Side-chain edits in a minibinder against phosducin-like protein C2A9.09

The target is the phosducin domain of Schizosaccharomyces pombe phosducin-like protein C2A9.09.

Target sequence: EDEEDDEFLQMYRNKRMQEWKDQMSKAKFGSVYPISKPEYTAEVTDASKEVFVVVHMFQDSLPACKLLAAILERLAPMYPQIKFVKIPGKQAVENYPEAMMPTLLIYGHGDLQQQILTLATLGGMNTSVVDVAEALVRAGALKDSDIAALKDPQN

Starting binder sequence: MKKYKGLSKEEKIAEIEQLEEVLKLGPEYYLPLLELAGHDNPNNKSFKKLFKQSKKDVKEALKELKKDIKEM

Modelled complex:
Amino acid sequence: EDEEDDEFLQMYRNKRMQEWKDQMSKAKFGSVYPISKPEYTAEVTDASKEVFVVVHMFQDSLPACKLLAAILERLAPMYPQIKFVKIPGKQAVENYPEAMMPTLLIYGHGDLQQQILTLATLGGMNTSVVDVAEALVRAGALKDSDIAALKDPQN
Amino acid sequence: MKKYKGLSKEEKIAEIEQLEEVLKLGPEYYLPLLELAGHDNPNNKSFKKLFKQSKKDVKEALKELKKDIKEM
Repeated sequence: EDEEDDEFLQMYRNKRMQEWKDQMSKAKFGSVYPISKPEYTAEVTDASKEVFVVVHMFQDSLPACKLLAAILERLAPMYPQIKFVKIPGKQAVENYPEAMMPTLLIYGHGDLQQQILTLATLGGMNTSVVDVAEALVRAGALKDSDIAALKDPQN
Repeated sequence: MKKYKGLSKEEKIAEIEQLEEVLKLGPEYYLPLLELAGHDNPNNKSFKKLFKQSKKDVKEALKELKKDIKEM
């Protein structure tokens, strides 16, 4: 039998699709999400038109990458308005040198706003959660008021 | 200088060696980072500014670490 029901189902599916899209646009984050290179444009560049996206290019065997990963895991639930993602550096860029890792890329307004090569400009292996949070302020992802609690409790 | 205060001499030397390697490698990885960032134009003004600033930050960190080691 021919399907006036097909038209109804199409309308219903389209409505559900729009509701899903609206829900996703309001989503709060809260974790550091692993991504792959094919996902990069959608999950980072395009997403950064609506939210700040912080990318950790890493290699698991590197102590500095482990330190930064731990810092970002702490920051992500504190700032759920920011999308934190991680990608193996050599997957993101073929033959990405170990010496360049960790690399932190901060996207906002649809474009790269800041890049941080290694931890040495932040404090090397002495880098703290506050150091990284301050870098997010410099990139425009946070305001000074957003990190005040991080700076206060231990002084 | 306080950002490196908790590092041992050996840790500071390791940071110096990494930064020197970054300075040697920077130019050849410029276009891949631009492509990953979603830019097709190598003359993108804001990417050129970010690249230049990143190299400056690396050079300043290197200078600070070398000074710090001399004082140990």

Every structure and every effect on binding described here is computed rather than measured.

The first mutant is Q18I/S46K. In the starting binder, our baseline, Gln18 of helix 1 hydrogen-bonds to the backbone of target Ala99 and Met101, while Ser46 of helix 2 grazes target Asp111. The edits leave predicted binding where it was. Ile18 cannot make those bonds, but Lys46 forms a salt bridge with Asp111, so a loss and a gain may cancel.

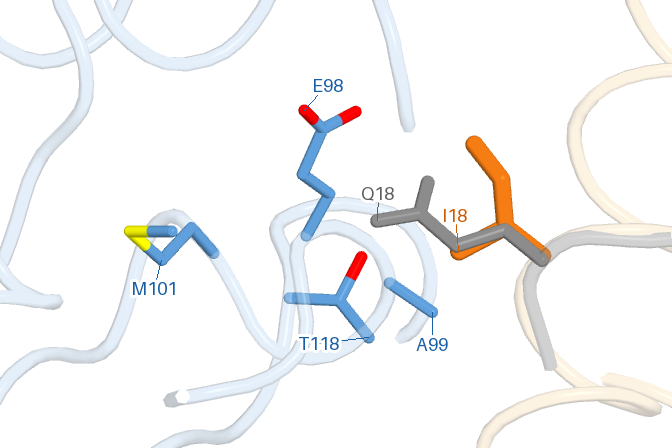
Q18I beside target Ala99 and Met101, with the old side chain gray, the new one orange and target residues blue. Each close-up shows one of several predicted models, with close polar atoms joined by dashes; only those that persist from model to model count as bonds in the text.

K3M/A37S changes a loop lysine lying against target Leu122 and Gly123, and a helix 1 alanine against target Tyr107 and Leu112. This mutant's predicted affinity sinks below the baseline. Ser37 hydrogen-bonds to Tyr107, but Met3 shifts to target Thr121 and binder Tyr4 leaves Gly123, suggesting a less well seated loop.

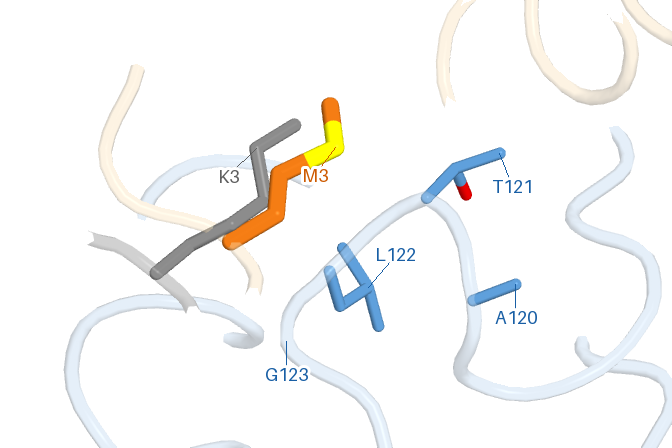
K3M near target Thr121, Leu122 and Gly123.

L7N/S54N replaces a loop leucine touching target Met125 and Asn126, and a helix 2 serine bonded to target Gln115. Computed affinity is greatly diminished. Asn7 finds backbone hydrogen bonds at target Gly123 and Asn126, while Asn54 merely touches Gln115. The new polar bonds may not repay the lost leucine packing, though either edit could be responsible.

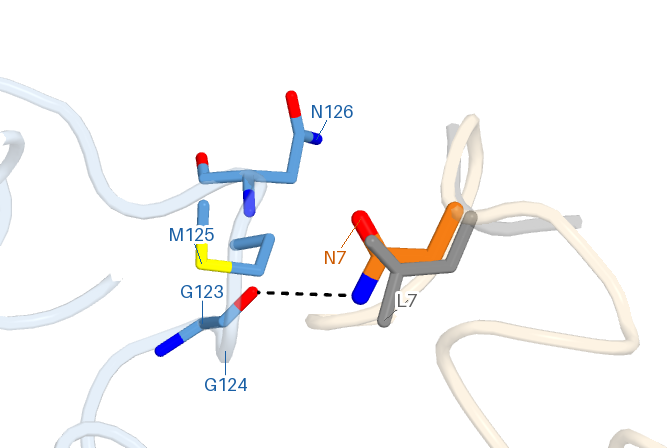
L7N beside target Gly123 through Asn126.

E21Y/V58Y puts tyrosines where helix 1 meets target Ala99 and helix 2 brushes target Thr121. The pair shifts modelled binding slightly for the worse. Tyr21 keeps its partner and Tyr58 bonds to the backbone of target Leu117, but binder Leu7 and Glu15 lose target Met125. Fitting the extra bulk may disturb other contacts.

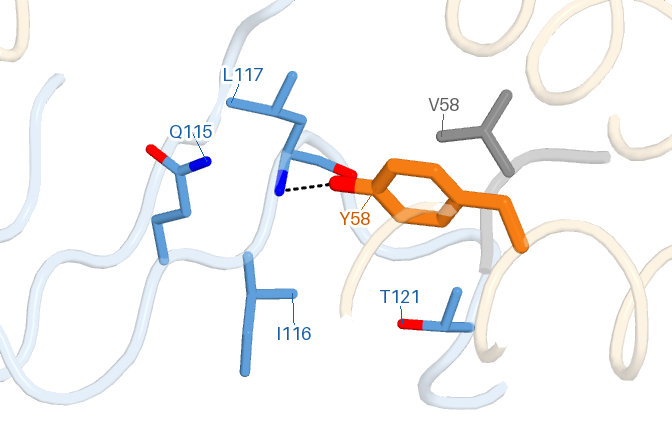
V58Y near target Leu117 and Thr121.

In K5T/F47V, the original loop lysine skims target Asn126 and the helix 2 phenylalanine rests on target Leu112. Affinity is expected to stay level with the baseline. The Thr5 backbone bonds to Asn126 and Val47 loses steady contact, which suggests that the phenyl ring is not essential.

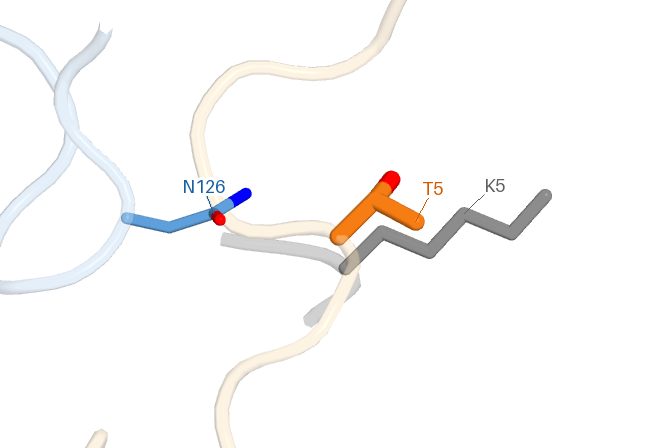
K5T beside target Asn126.

Y4A/H39Y alters two loop residues: Tyr4 bonds to the backbone of target Ala120, and His39 to target Asp111. Predicted affinity is reduced. Both hydrogen bonds disappear, and binder Lys3 and Leu7 lose packing too. Alanine is probably too short to brace the loop, although the His39 edit may share the blame.

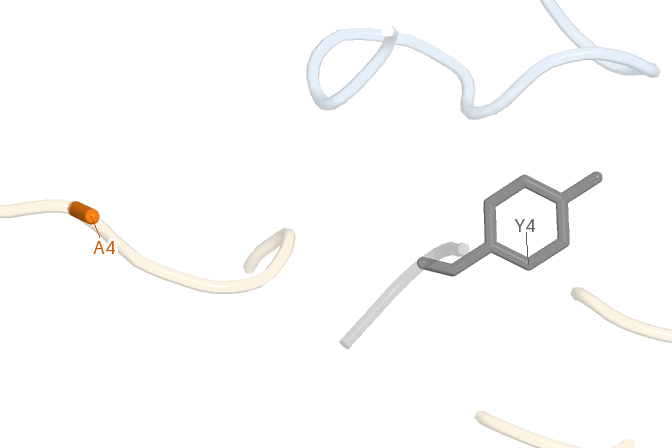
Y4A, with the old binder laid onto the new pose and no target residue near enough to draw.

G6Y/E21V changes a loop glycine with no steady partner and the glutamate touching target Ala99. Placed in the baseline, the edits leave computed binding about the same. Tyr6 reaches target Asn126 and Val21 still meets Ala99, so that contact seems not to need a charge.

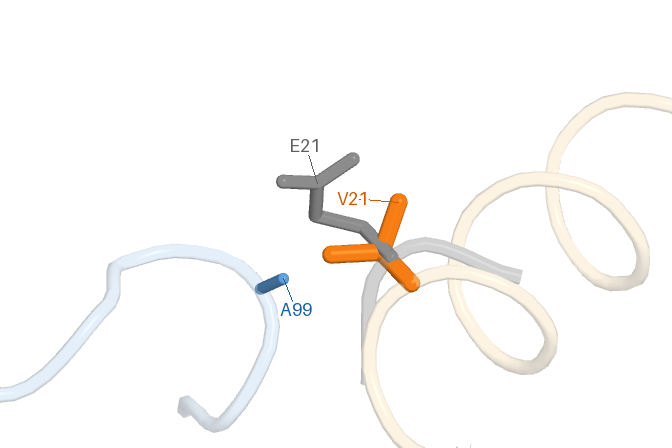
E21V beside target Ala99.

K5E/A37S reverses the charge of the lysine near target Asn126 and again replaces the alanine against target Tyr107. Predicted affinity rises slightly, and this mutant becomes the baseline. Glu5 has no steady contact in this model, while the small hydroxyl of Ser37 bonds to Tyr107, a plausible source of the gain. Since K3M/A37S shares that serine, its decline now points toward K3M.

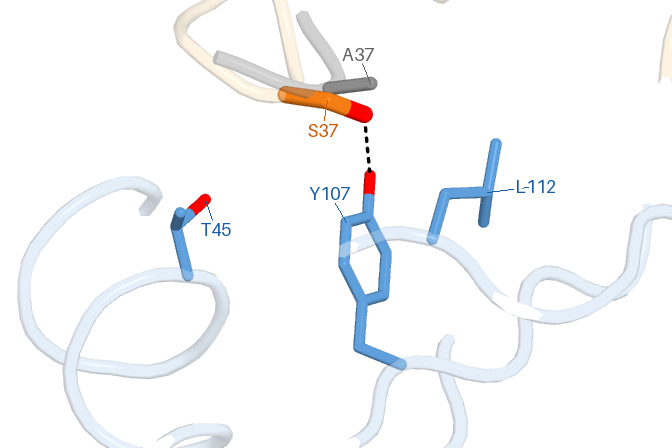
A37S among target Thr45, Tyr107 and Leu112.

E15L/S46A replaces a helix 1 glutamate that touches target Ala120 and Gly124 and bonds to the Met125 backbone, along with the serine near target Asp111. Modelled affinity improves, and both edits are carried forward. Leu15 keeps the packing without the bond, Ala46 makes no steady contact, and binder Tyr29 gains a bond to the backbone of target Asn95. An alanine and glycine patch probably suits leucine better than a charge, which is costly to withdraw from water.

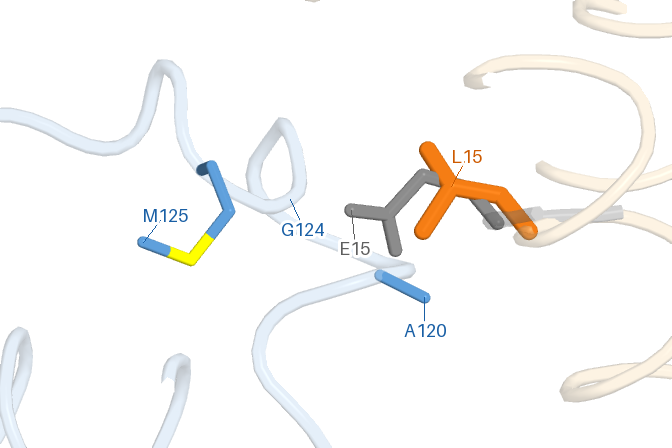
E15L against target Ala120, Gly124 and Met125.

S54G/D57E edits helix 2, where Ser54 bonds to target Gln115 and touches Leu117, and Asp57 grazes target Thr121. The pair leaves predicted binding essentially unchanged. Gly54 loses contact and Glu57 only brushes the surface, so the serine's bonds may be worth little more than bonds to water.

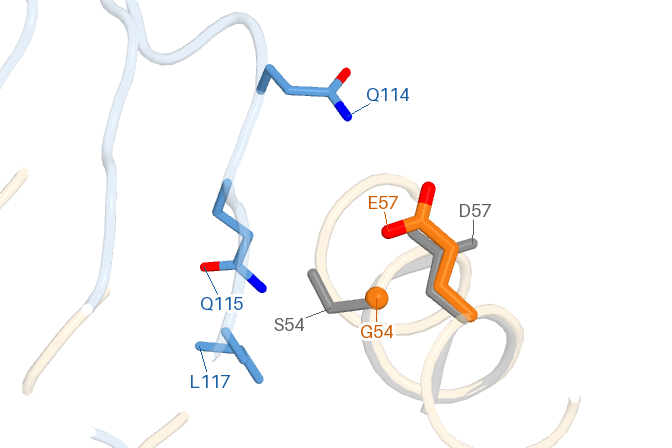
S54G and D57E near target Gln114, Gln115 and Leu117.

Q18V/L33M changes two helix 1 residues, the glutamine bonded to the backbone of target Ala99 and a leucine against target Met57 and Tyr96. Expected affinity falls below the baseline. Val18 hardly reaches the target, and Met33 turns to target Leu112. Both leave their former partners, and either departure could explain the decline.

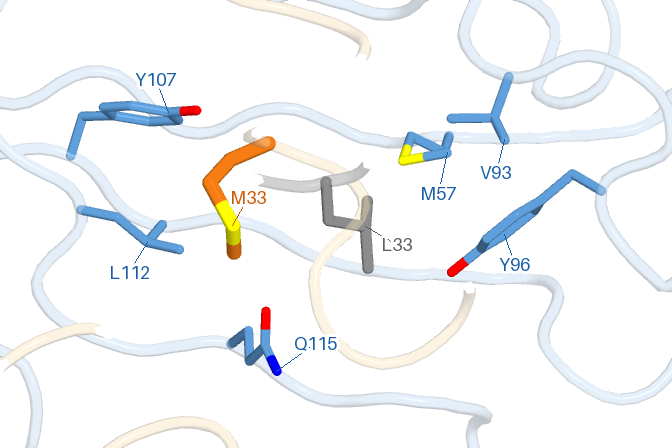
L33M among target Met57, Tyr96 and Leu112.

E21Y/L25Y replaces helix 1 neighbours that touch target Ala99 and Pro97, respectively. Predicted affinity is retained. Tyr25 has no lasting contact, but Tyr21 spans both target residues and may cover for it.

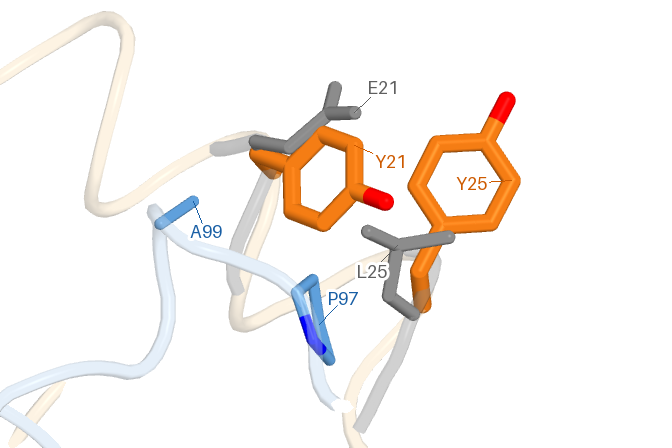
E21Y and L25Y near target Pro97 and Ala99.

Q18F/L19T again removes the glutamine bonded to target Ala99, together with the adjacent leucine on target Ala120. Computed binding shifts sharply for the worse. Phe18 lies against target Ala99 and Thr118 without a hydrogen bond, and Thr19 scarcely reaches Ala120. Because Q18I/S46K tolerates losing the bond, the missing leucine packing or the bulky ring may matter more.

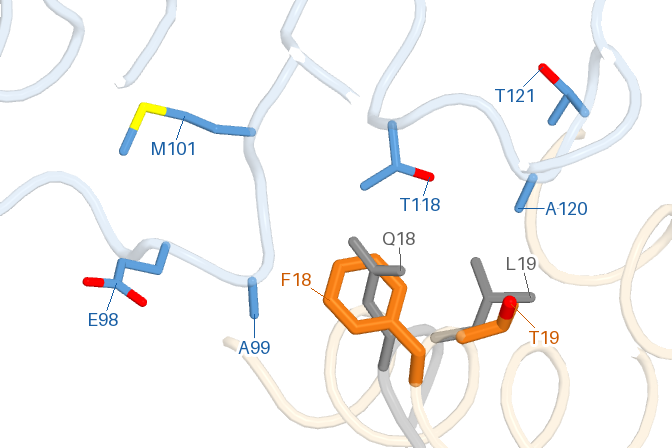
Q18F and L19T near target Ala99, Thr118 and Ala120.

K3S/G6L alters the binder's first loop, where Lys3 bonds to the backbone of target Thr121 and lies along Leu122 and Gly123, and Gly6 has no partner. Predicted affinity sinks far below the baseline. Ser3 turns to target Asn126 and Asp131, Leu6 makes only glancing contact, and binder Tyr4 loses its bond to target Ala120. As with K3M, replacing the lysine appears to unsettle the loop.

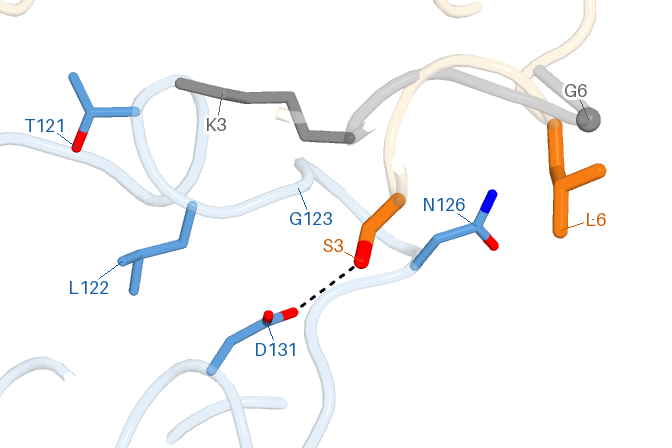
K3S and G6L near target Leu122, Asn126 and Asp131.

Y4N/L36Y replaces the tyrosine bonded to target Ala120 and a helix 1 leucine against target Tyr40 and Ala92. Modelled affinity is much diminished. Asn4 bonds to the backbone of target Ala120 and Gly124, and Tyr36 to that of Ala92, yet binder Lys3, Leu15 and Tyr29 all lose packing. Close fit seems to matter more here than added hydrogen bonds.

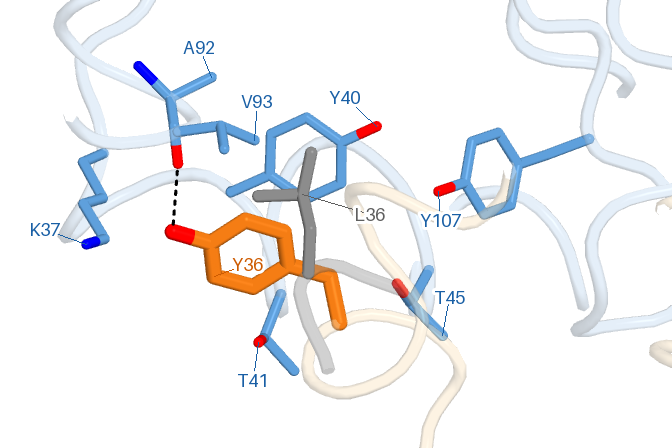
L36Y among target Lys37, Tyr40 and Ala92.

L25V/L50A shortens a helix 1 leucine on target Pro97 and a helix 2 leucine on target Leu112 and Gln113. The edits shift predicted binding favorably, and both join the baseline. Val25 meets target Met100, Ala50 keeps Leu112, and binder His39 and Asn44 gain bonds to target Gly110 and Asp111. Smaller side chains may let the connecting loop settle closer, though neither edit is tested alone.

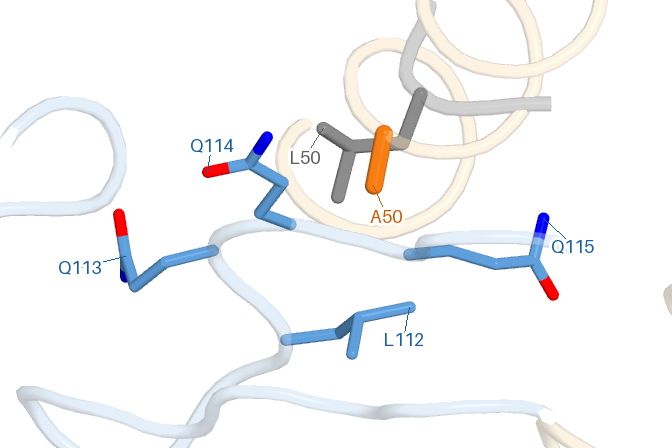
L50A beside target Leu112 through Gln115.

E5K/S54G changes Glu5, whose backbone now bonds to target Asn126, and the serine bonded to target Gln115. Computed affinity stays level. Lys5 keeps the backbone bond and Gly54 makes only faint contact. This suggests that neither the charge at position 5 nor the hydroxyl at 54 contributes much.

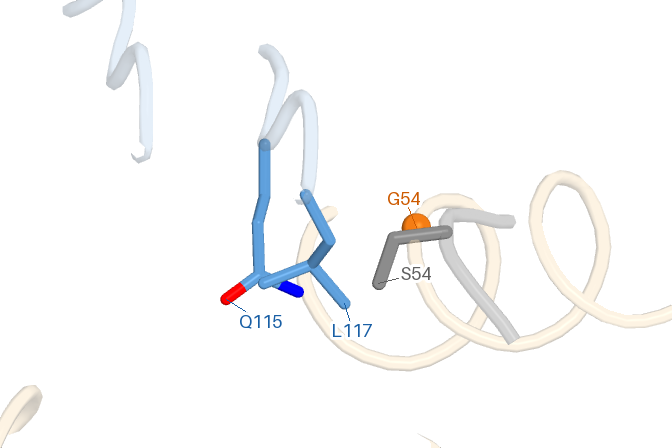
S54G near target Gln115 and Leu117.

F47H/F51V replaces two helix 2 phenylalanines on target Leu112, the second also touching target Gln115. Baseline affinity is retained in the prediction. His47 still meets Leu112 and Val51 only skims Gln115, so large hydrophobic rings appear optional here.

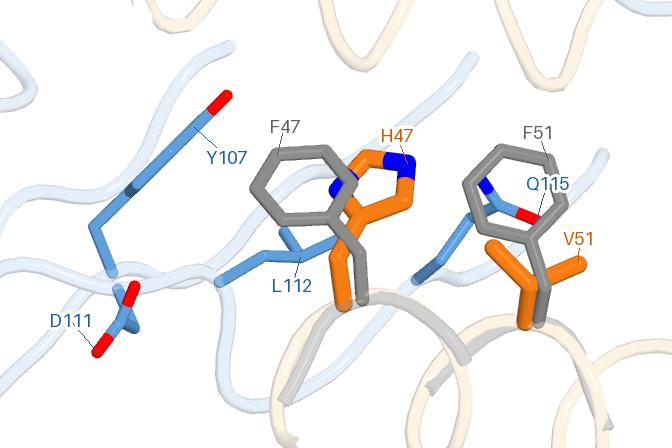
F47H and F51V near target Leu112 and Gln115.

The best design overall carries K5E/E15L/L25V/A37S/S46A/L50A and is predicted to bind far better than the start, with a confidently modelled interface.

Final binder sequence: MKKYEGLSKEEKIALIEQLEEVLKVGPEYYLPLLELSGHDNPNNKAFKKAFKQSKKDVKEALKELKKDIKEM

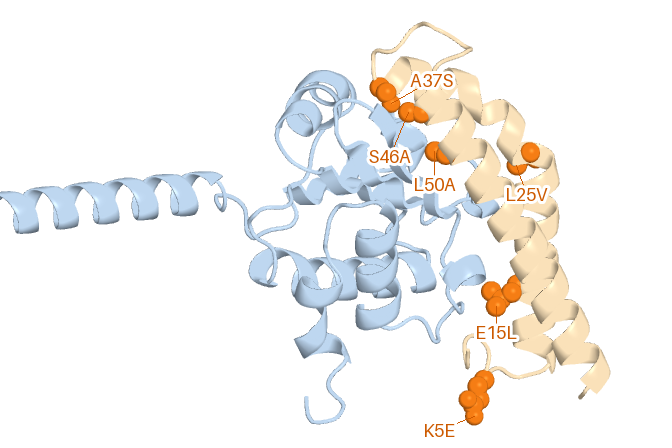
The final complex, with the target pale blue, the binder pale orange and side chains that differ from the start as orange spheres.

The predictions favor a binder that holds the target's Ala120 to Gly124 stretch with Lys3 and Tyr4 in the loop and leucines at 15 and 19. Along helix 1, they favor Gln18 at the backbone of target Ala99, Leu33 on target Met57, Leu36 against target Tyr40 and Ala92, and a small hydroxyl at 37 for target Tyr107. Compact side chains at binder positions 25 and 50 are favored together, with His39 kept for target Asp111. These preferences are inferred from paired edits.

Binder positions 5, 21, 46, 47 and 51 appear permissive, and 54 accepts glycine. The changes to avoid are those accompanying predicted losses: replacing Lys3 or Tyr4, making Leu7 or Leu19 polar, and putting aromatic bulk at 18 or 36. On this surface, an added hydrogen bond seldom appears to compensate for disturbed packing.